Minibinder substitutions against a Chryseobacterium chalcone isomerase domain-containing protein

The target is a chalcone isomerase domain-containing protein from Chryseobacterium.

Target sequence: MKNVFMLALIFCASFCFAQKEDLKKTIKEESIGGSLDFTKTIEEKYSSAPFIRFGDILYNKKDFAILFWGAKVKHLGIESLDEAIKLWEEIHKKKLTKSENKALKTGFETKFE

Starting binder sequence: DEENRELILYEIEGPDGKKYFLPIVVPKGKPPTKERLLRALERLRNFYTPREYEMMKRGIERQ

Predicted starting complex, target first:
Amino acid sequence: MKNVFMLALIFCASFCFAQKEDLKKTIKEESIGGSLDFTKTIEEKYSSAPFIRFGDILYNKKDFAILFWGAKVKHLGIESLDEAIKLWEEIHKKKLTKSENKALKTGFETKFE
Amino acid sequence: DEENRELILYEIEGPDGKKYFLPIVVPKGKPPTKERLLRALERLRNFYTPREYEMMKRGIERQ
């Protein structure tokens, strides 16, 4: 009986790890040129505006696309801002600038309903 | 649980003729109701100027 419970817990942990790795793989595949690349969407939706106000900050379109990416990866199940930052920097092969980091943090931490 | 939900930028045309965009979580393939739109807008009220909020609210109400 004890061994059956231990095996079930190990299986559940392995399944959760596999689902999380599948999520990260999907995000990596879709963030540049795919369904999670919001650069074109933001350019189209805000075509006549040089800046987008969200809260007390005016974002340029590039930074607002990063804001919405942060919101989307949070919605998809990325668990922490640190994970989102690492994932973004891995995908784009560069470090976030100060303004980009603020945009990502805002998108990730805002509760959208 | 059974619903596949997604975060989108919902387009609202205000009475001023301008387009506004509301981030909102909706079930895939189902348009949000006015009630749902107004609730989402109210939760994000602090992220818009009073003018933007009023244009978005009135835009939703006249749908």

Every structure and binding outcome here comes from prediction, and none from measurement.

1. Introduced into the starting binder, E6S/L9V gives a predicted affinity that is severely compromised. Both positions lie on the binder's first strand, where E6 only grazes target K72 and H75, while L9 rests against target K45 and F68. The candidate cannot be placed on the target with confidence, so there are no new contacts to read. Valine may be too short to reach F68, and serine removes a negative charge near a lysine, but either could be responsible.

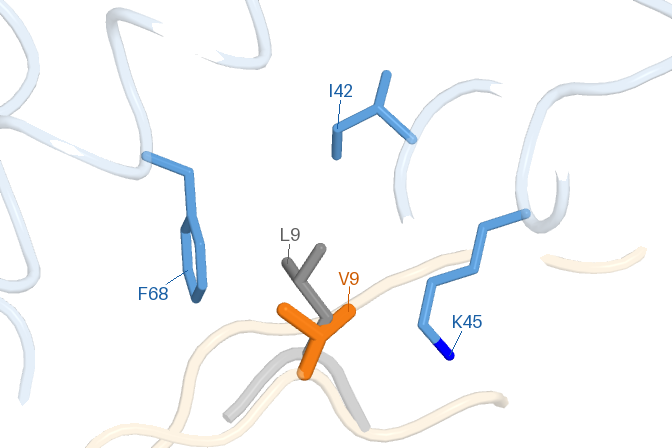
L9V laid onto the earlier design's pose near target I42, K45 and F68, with the old side chain gray, the new one orange and target residues blue. These views use one predicted model apiece and draw its polar contacts as dashes; only those that persist from model to model count as bonds in the text.

2. With R36N/E52Y in place, predicted binding falls sharply. R36, on the binder's first helix, lies against target E113 and hydrogen bonds to its backbone, while E52, on the second helix, just brushes target R53. No reliable binding mode emerges. Asparagine probably lacks the reach of arginine, and the pair also removes charges complementary to both target residues. The starting design stays.

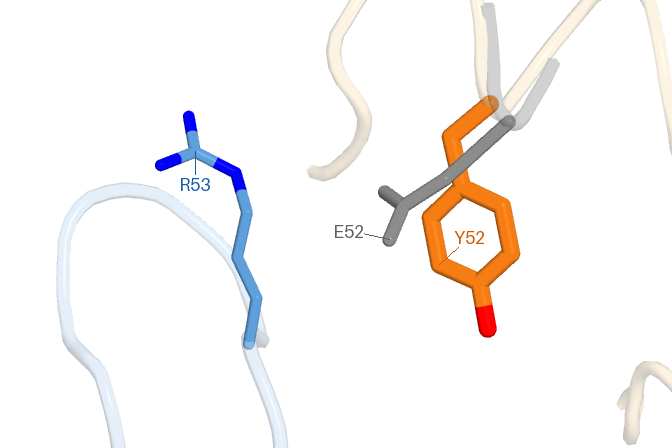
E52Y laid onto the earlier design's pose, beside target R53.

3. With E6D/F47M, the modelled hold of the binder on the target tightens. Where E6 made only glancing contact, the shorter D6 forms a salt bridge with target K72. On the binder's first helix, M47 keeps the contacts of F47 with target F54 and G55, including the backbone-to-backbone hydrogen bond to G55, but gives up T110. The salt bridge is the visible gain, although a flexible methionine may also settle more easily against F54. Both substitutions are carried forward in what is now the best design so far.

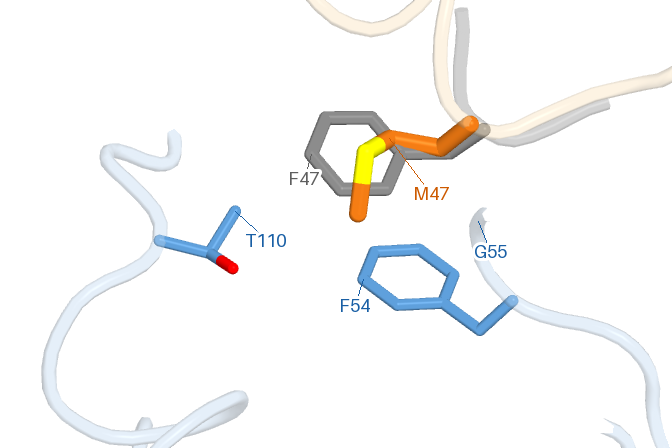
F47M with target F54, G55 and T110.

4. If the binder is given R43K/Y48R, it will likely bind the target worse. On the first helix, K43 preserves both the packing and the salt bridge that R43 has with target E113. In the following loop, a faint contact between Y48 and target F54 becomes an equally faint one between R48 and target R53. Bringing like charges together may cost something, but the contacts change too little to explain the result. Neither substitution is kept.

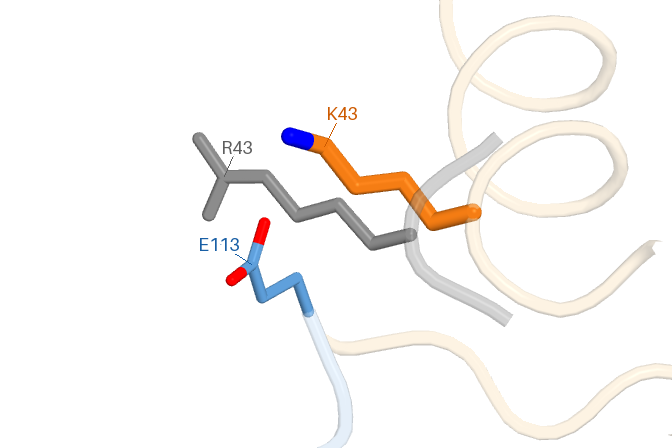
R43K beside target E113.

5. Introducing F21Y/L44H leaves the predicted affinity badly compromised. On the binder's second strand, Y21 still lies against target K45 and Y46 and adds a hydrogen bond to the K45 backbone. H44, on the first helix, touches target F112 as L44 did, but the nearby backbone hydrogen bond from binder M47 to target G55 disappears. My reading is that a polar ring makes a poor partner for F112 and shifts the helix, though this pair cannot establish that.

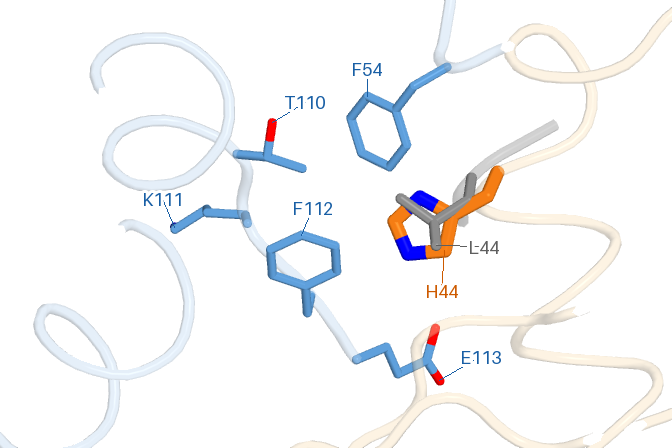
L44H among target F54, T110, K111, F112 and E113.

6. With L7E/T49Y in place, binding is expected to fall steeply. L7, on the binder's first strand, nestles among target F68, A71, K72, H75 and F112, and makes a backbone hydrogen bond to K72. T49 sits in a loop against target R53. The candidate has no dependable pose. Burying a carboxylate between phenylalanines is usually expensive, so I suspect L7E, although the much larger side chain at position 49 may contribute.

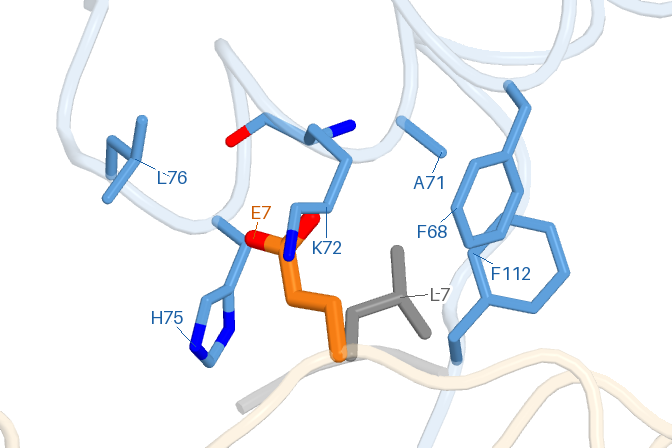
L7E laid onto the earlier design's pose, among target F68, A71, K72, H75, L76 and F112.

7. With L7M/Y48N, the binder's predicted hold loosens greatly. The prediction again fails to settle on a complex, even though methionine keeps position 7 hydrophobic and Y48 had only a marginal contact with target F54. The site around target F68 and F112 may need the particular shape of leucine. Alternatively, Y48 may support the binder's own fold, since its replacement in candidate 4 also accompanied a loss.

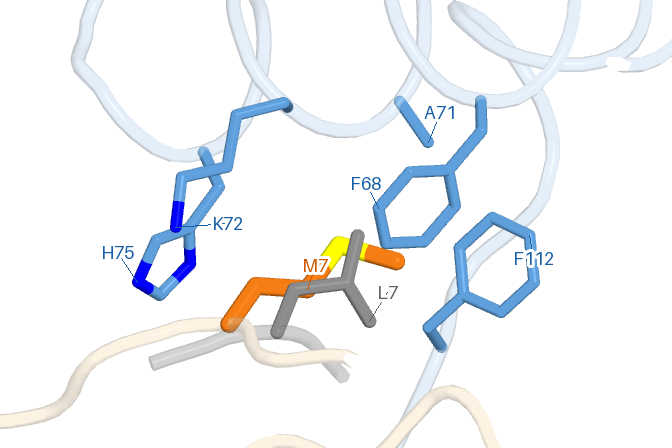
L7M with target F68, A71, K72, H75 and F112.

8. Given R43Q/E52L, the binder will likely bind the target far worse. Q43 remains against target E113, with a neutral hydrogen bond in place of the salt bridge. L52 makes fuller contact with target R53 than E52 did, but offers it no opposite charge. Weaker electrostatic attraction is a possible cause, yet these modest changes do not clearly account for so large a drop.

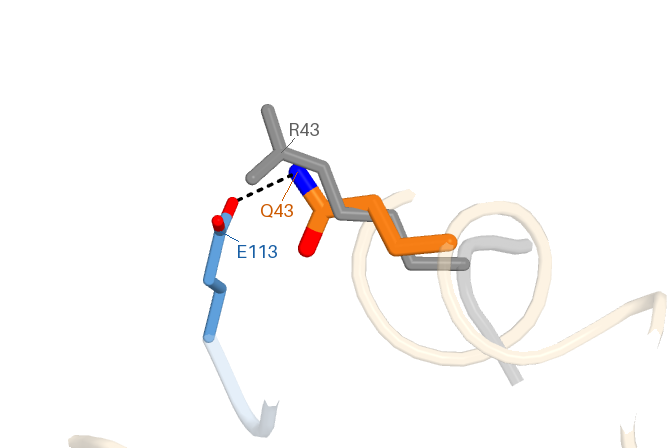
R43Q beside target E113.

9. Introduced together, R5V/L44S gives a computed affinity that is heavily compromised. R5, on the binder's first strand, makes a backbone hydrogen bond to target H75, whereas V5 scarcely reaches that residue. S44 loses the contact of leucine with target F112 and finds no lasting replacement. The binder thus gives up a polar link and a hydrophobic contact at once. Valine has the same backbone groups as arginine, so the lost bond suggests the strand has moved.

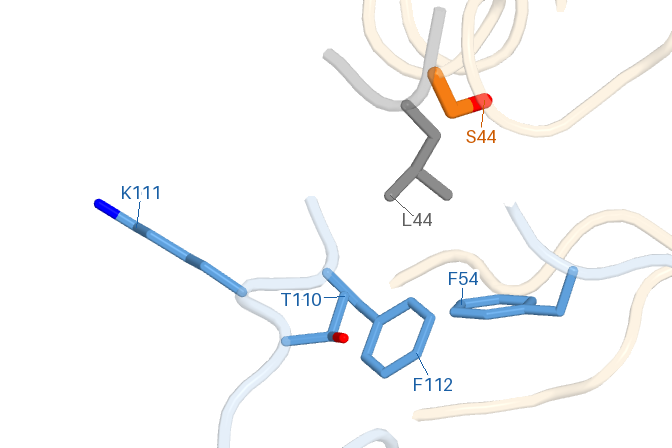
L44S near target F54, T110, K111 and F112.

10. With F21W/V25D in place, predicted binding drops a long way. Both residues belong to the binder's second strand. F21 lies against target K45 and Y46, while V25 contacts target H75, F112 and E113 and pairs backbone to backbone with E113. The candidate cannot be positioned reliably. Aspartate is a poor strand former and would put a negative charge beside both F112 and the acidic E113, which makes it my first suspect, though tryptophan could also be too bulky.

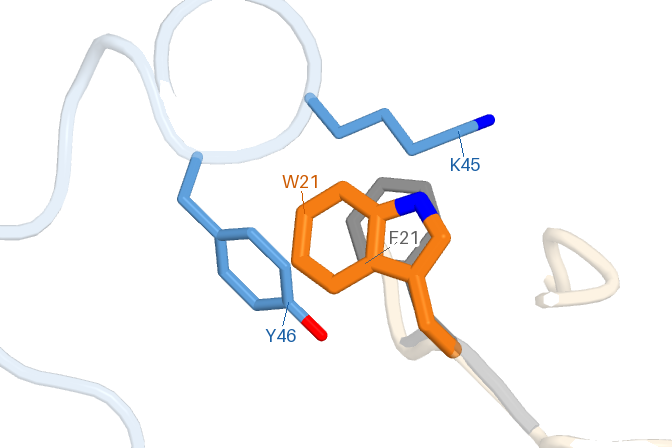
F21W laid onto the earlier design's pose, next to target K45 and Y46.

11. With L7Y/I8V, the modelled grip on the target loosens markedly. No trustworthy complex is obtained. I8, on the binder's first strand, only skims target F68, and valine is a mild replacement. Tyrosine at position 7 would have to fit a ring and a hydroxyl into the space leucine occupies between target F68, A71 and F112. Crowding there seems the likelier explanation.

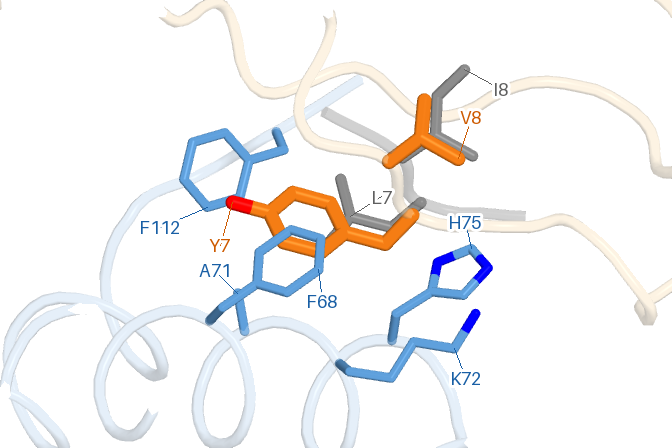
L7Y/I8V with target F68, A71, K72, H75 and F112.

12. If the binder carries R5I/E52Y, it will likely bind much worse. The pose becomes too uncertain to tell whether the backbone hydrogen bond from position 5 to target H75, or the light touch of position 52 on target R53, survives. Isoleucine is beta-branched like the valine of candidate 9, and E52Y also appeared in candidate 2. Both are therefore suspect, but neither is tested alone.

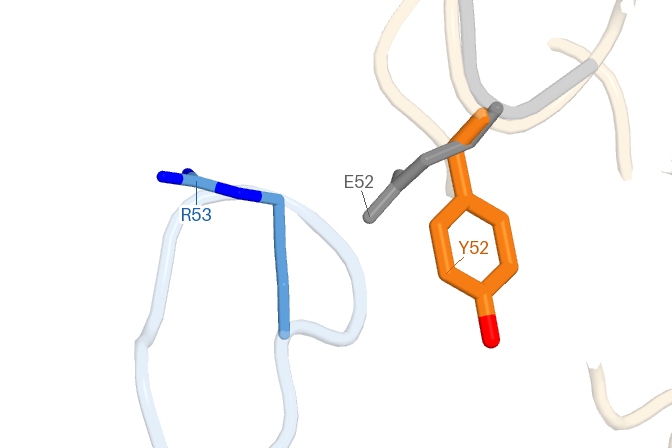
E52Y laid onto the earlier design's pose, near target R53.

13. Introduced into the binder, R5Y/M47F gives a predicted affinity that is greatly compromised. Y5 retains the backbone hydrogen bond to target H75. F47 restores the starting residue, keeping the contacts with target F54 and G55 and the backbone bond to G55, and regaining T110. Nothing in these contacts explains the decline, and the best design so far remains candidate 3.

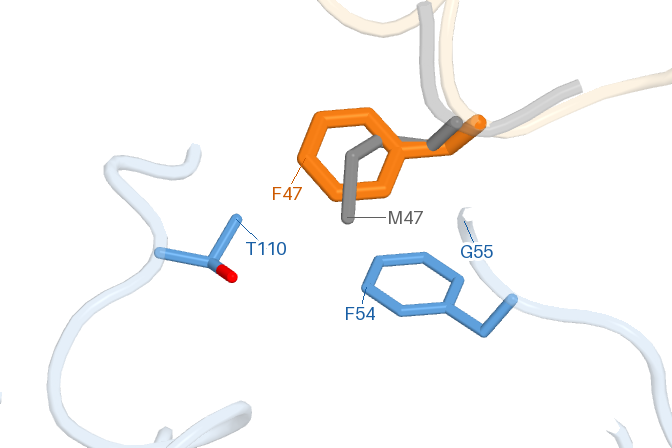
M47F with target F54, G55 and T110.

14. With I24H/R43N in place, predicted binding rises. On the binder's second strand, I24 was at the very edge of contact with target E113, whereas H24 rests against it and hydrogen bonds to its backbone. N43 surrenders the salt bridge to E113 but stays in contact, and gains a hydrogen bond to the backbone of target K111. Bonds to the main chain may fix this terminal loop better than a pairing of long, mobile side chains. Neither lysine nor glutamine at position 43 made the K111 bond, so the shorter amide may be better placed, though the credit cannot be divided between N43 and H24. Both are carried forward, making this the best design so far.

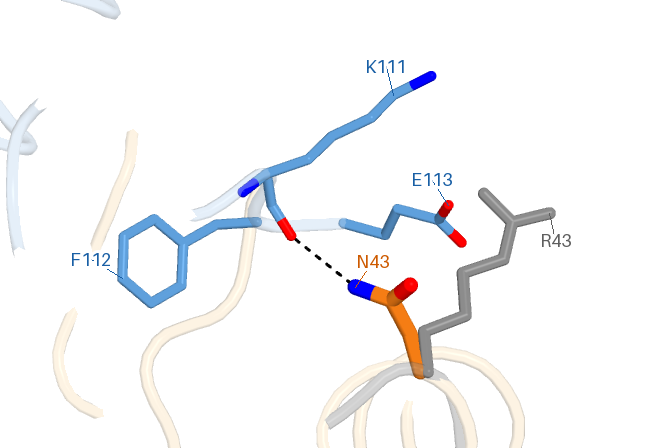
R43N with target K111, F112 and E113.

15. With R5Y/M47F on this new background, the predicted hold loosens drastically. As in candidate 13, Y5 keeps the backbone bond to target H75, and F47 adds target T110 to the contacts with F54 and G55. The repeat strengthens the case against the pair without revealing a cause or separating the two. Evidently an added contact need not mean better predicted binding.

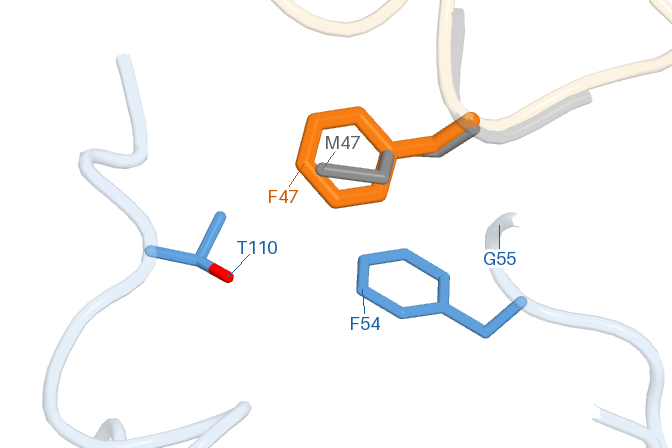
M47F beside target F54, G55 and T110.

16. A binder given L7I/V25T will likely bind the target far worse. Both changes look conservative, yet the candidate has no well-defined pose. Isoleucine moves the branch of L7 closer to the backbone, which could spoil its fit among target F68, A71 and F112. Threonine keeps the shape of V25 but brings a hydroxyl next to target F112 and E113. Glutamate, methionine, tyrosine and isoleucine at position 7 have now all accompanied the same result, consistent with a narrow preference for leucine.

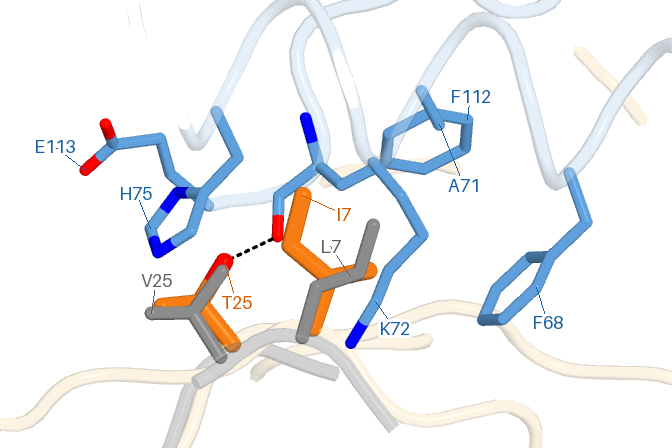
L7I/V25T with target F68, A71, K72, H75, F112 and E113.

17. Introducing F21L/L44V gives a modelled affinity that is seriously compromised. L21 keeps target Y46 but trades K45 for F64, and V44 still touches target F112. The effects spread: binder L9 leaves target K45 for I42 and F64, and binder E52 settles against target R53. I infer that the smaller side chains let the binder slide into a less favorable seat. Neither substitution is kept.

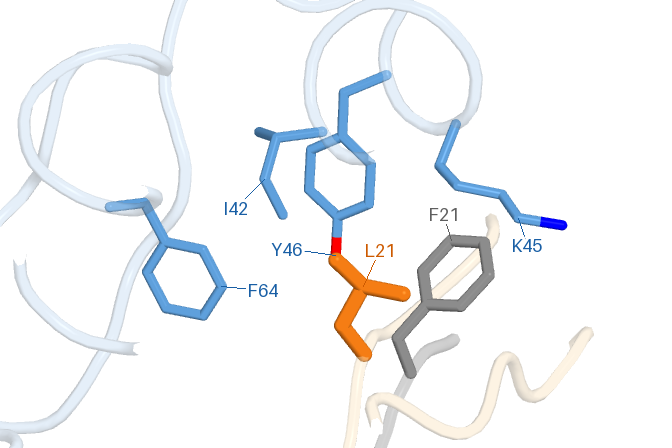
F21L among target I42, K45, Y46 and F64.

18. With F21Y/P23L in place, predicted binding stays about level. Y21 lies against target K45 and Y46 much as phenylalanine does. L23, also on the binder's second strand, keeps the contact of proline with target F112 and extends to F68, without a clear net benefit. Tyrosine's tolerance here points toward L44H as the trouble in candidate 5, although the background and the partner substitution differ. The best design so far is unchanged.

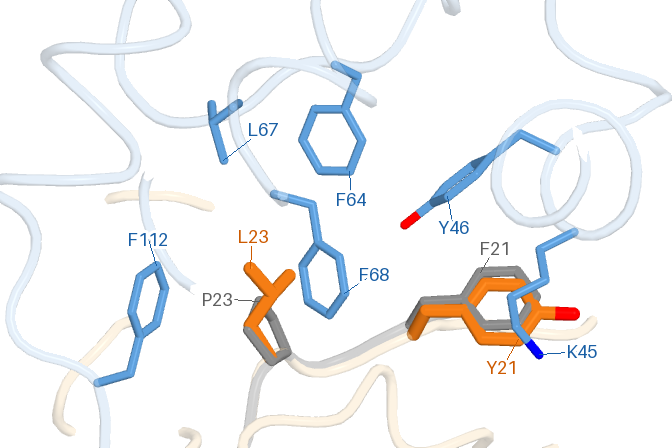
F21Y/P23L with target K45, Y46, F64, L67, F68 and F112.

The best design overall is candidate 14, which carries E6D/I24H/R43N/F47M relative to the start. It is predicted to bind far better than the starting binder, with a confidently modelled interface.

Final binder sequence: DEENRDLILYEIEGPDGKKYFLPHVVPKGKPPTKERLLRALENLRNMYTPREYEMMKRGIERQ

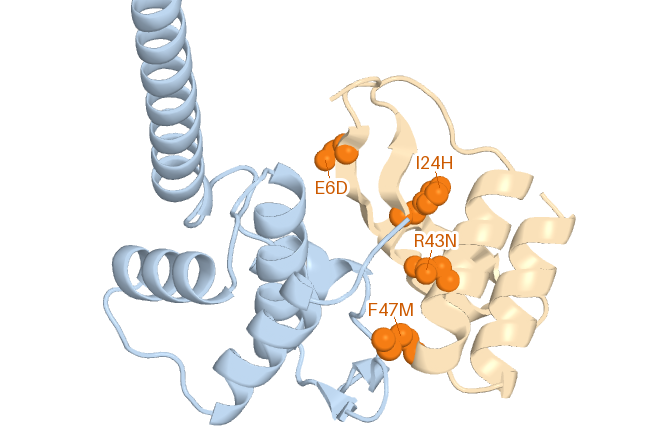
The final complex, with the target pale blue, the binder pale orange and the side chains that differ from the start as orange spheres.

The predictions favor a binder that covers target F68 and F112 with closely fitted nonpolar side chains: L7 between them, L9 against F68, and P23, V25 and L44 around F112. Position 21 appears to suit phenylalanine or tyrosine against target K45 and Y46, and position 23 can accommodate leucine alongside Y21. Methionine is the favored residue at 47, against target F54 and G55, with T49 resting on target R53.

Around that core, the models favor an aspartate at 6 for target K72, and H24 and N43 to hydrogen bond to the backbone of target E113 and K111. Binder positions 5, 7, 25 and 47 supply backbone hydrogen bonds to target H75, K72, E113 and G55, respectively, and these are worth preserving. The predictions argue against replacing L7, putting polar residues at 25 or 44, shrinking 9, 21 or 44, and exchanging R5, R36, Y48 or E52. Since every substitution came with a partner, these preferences remain inferences, best supported where several different replacements fared alike.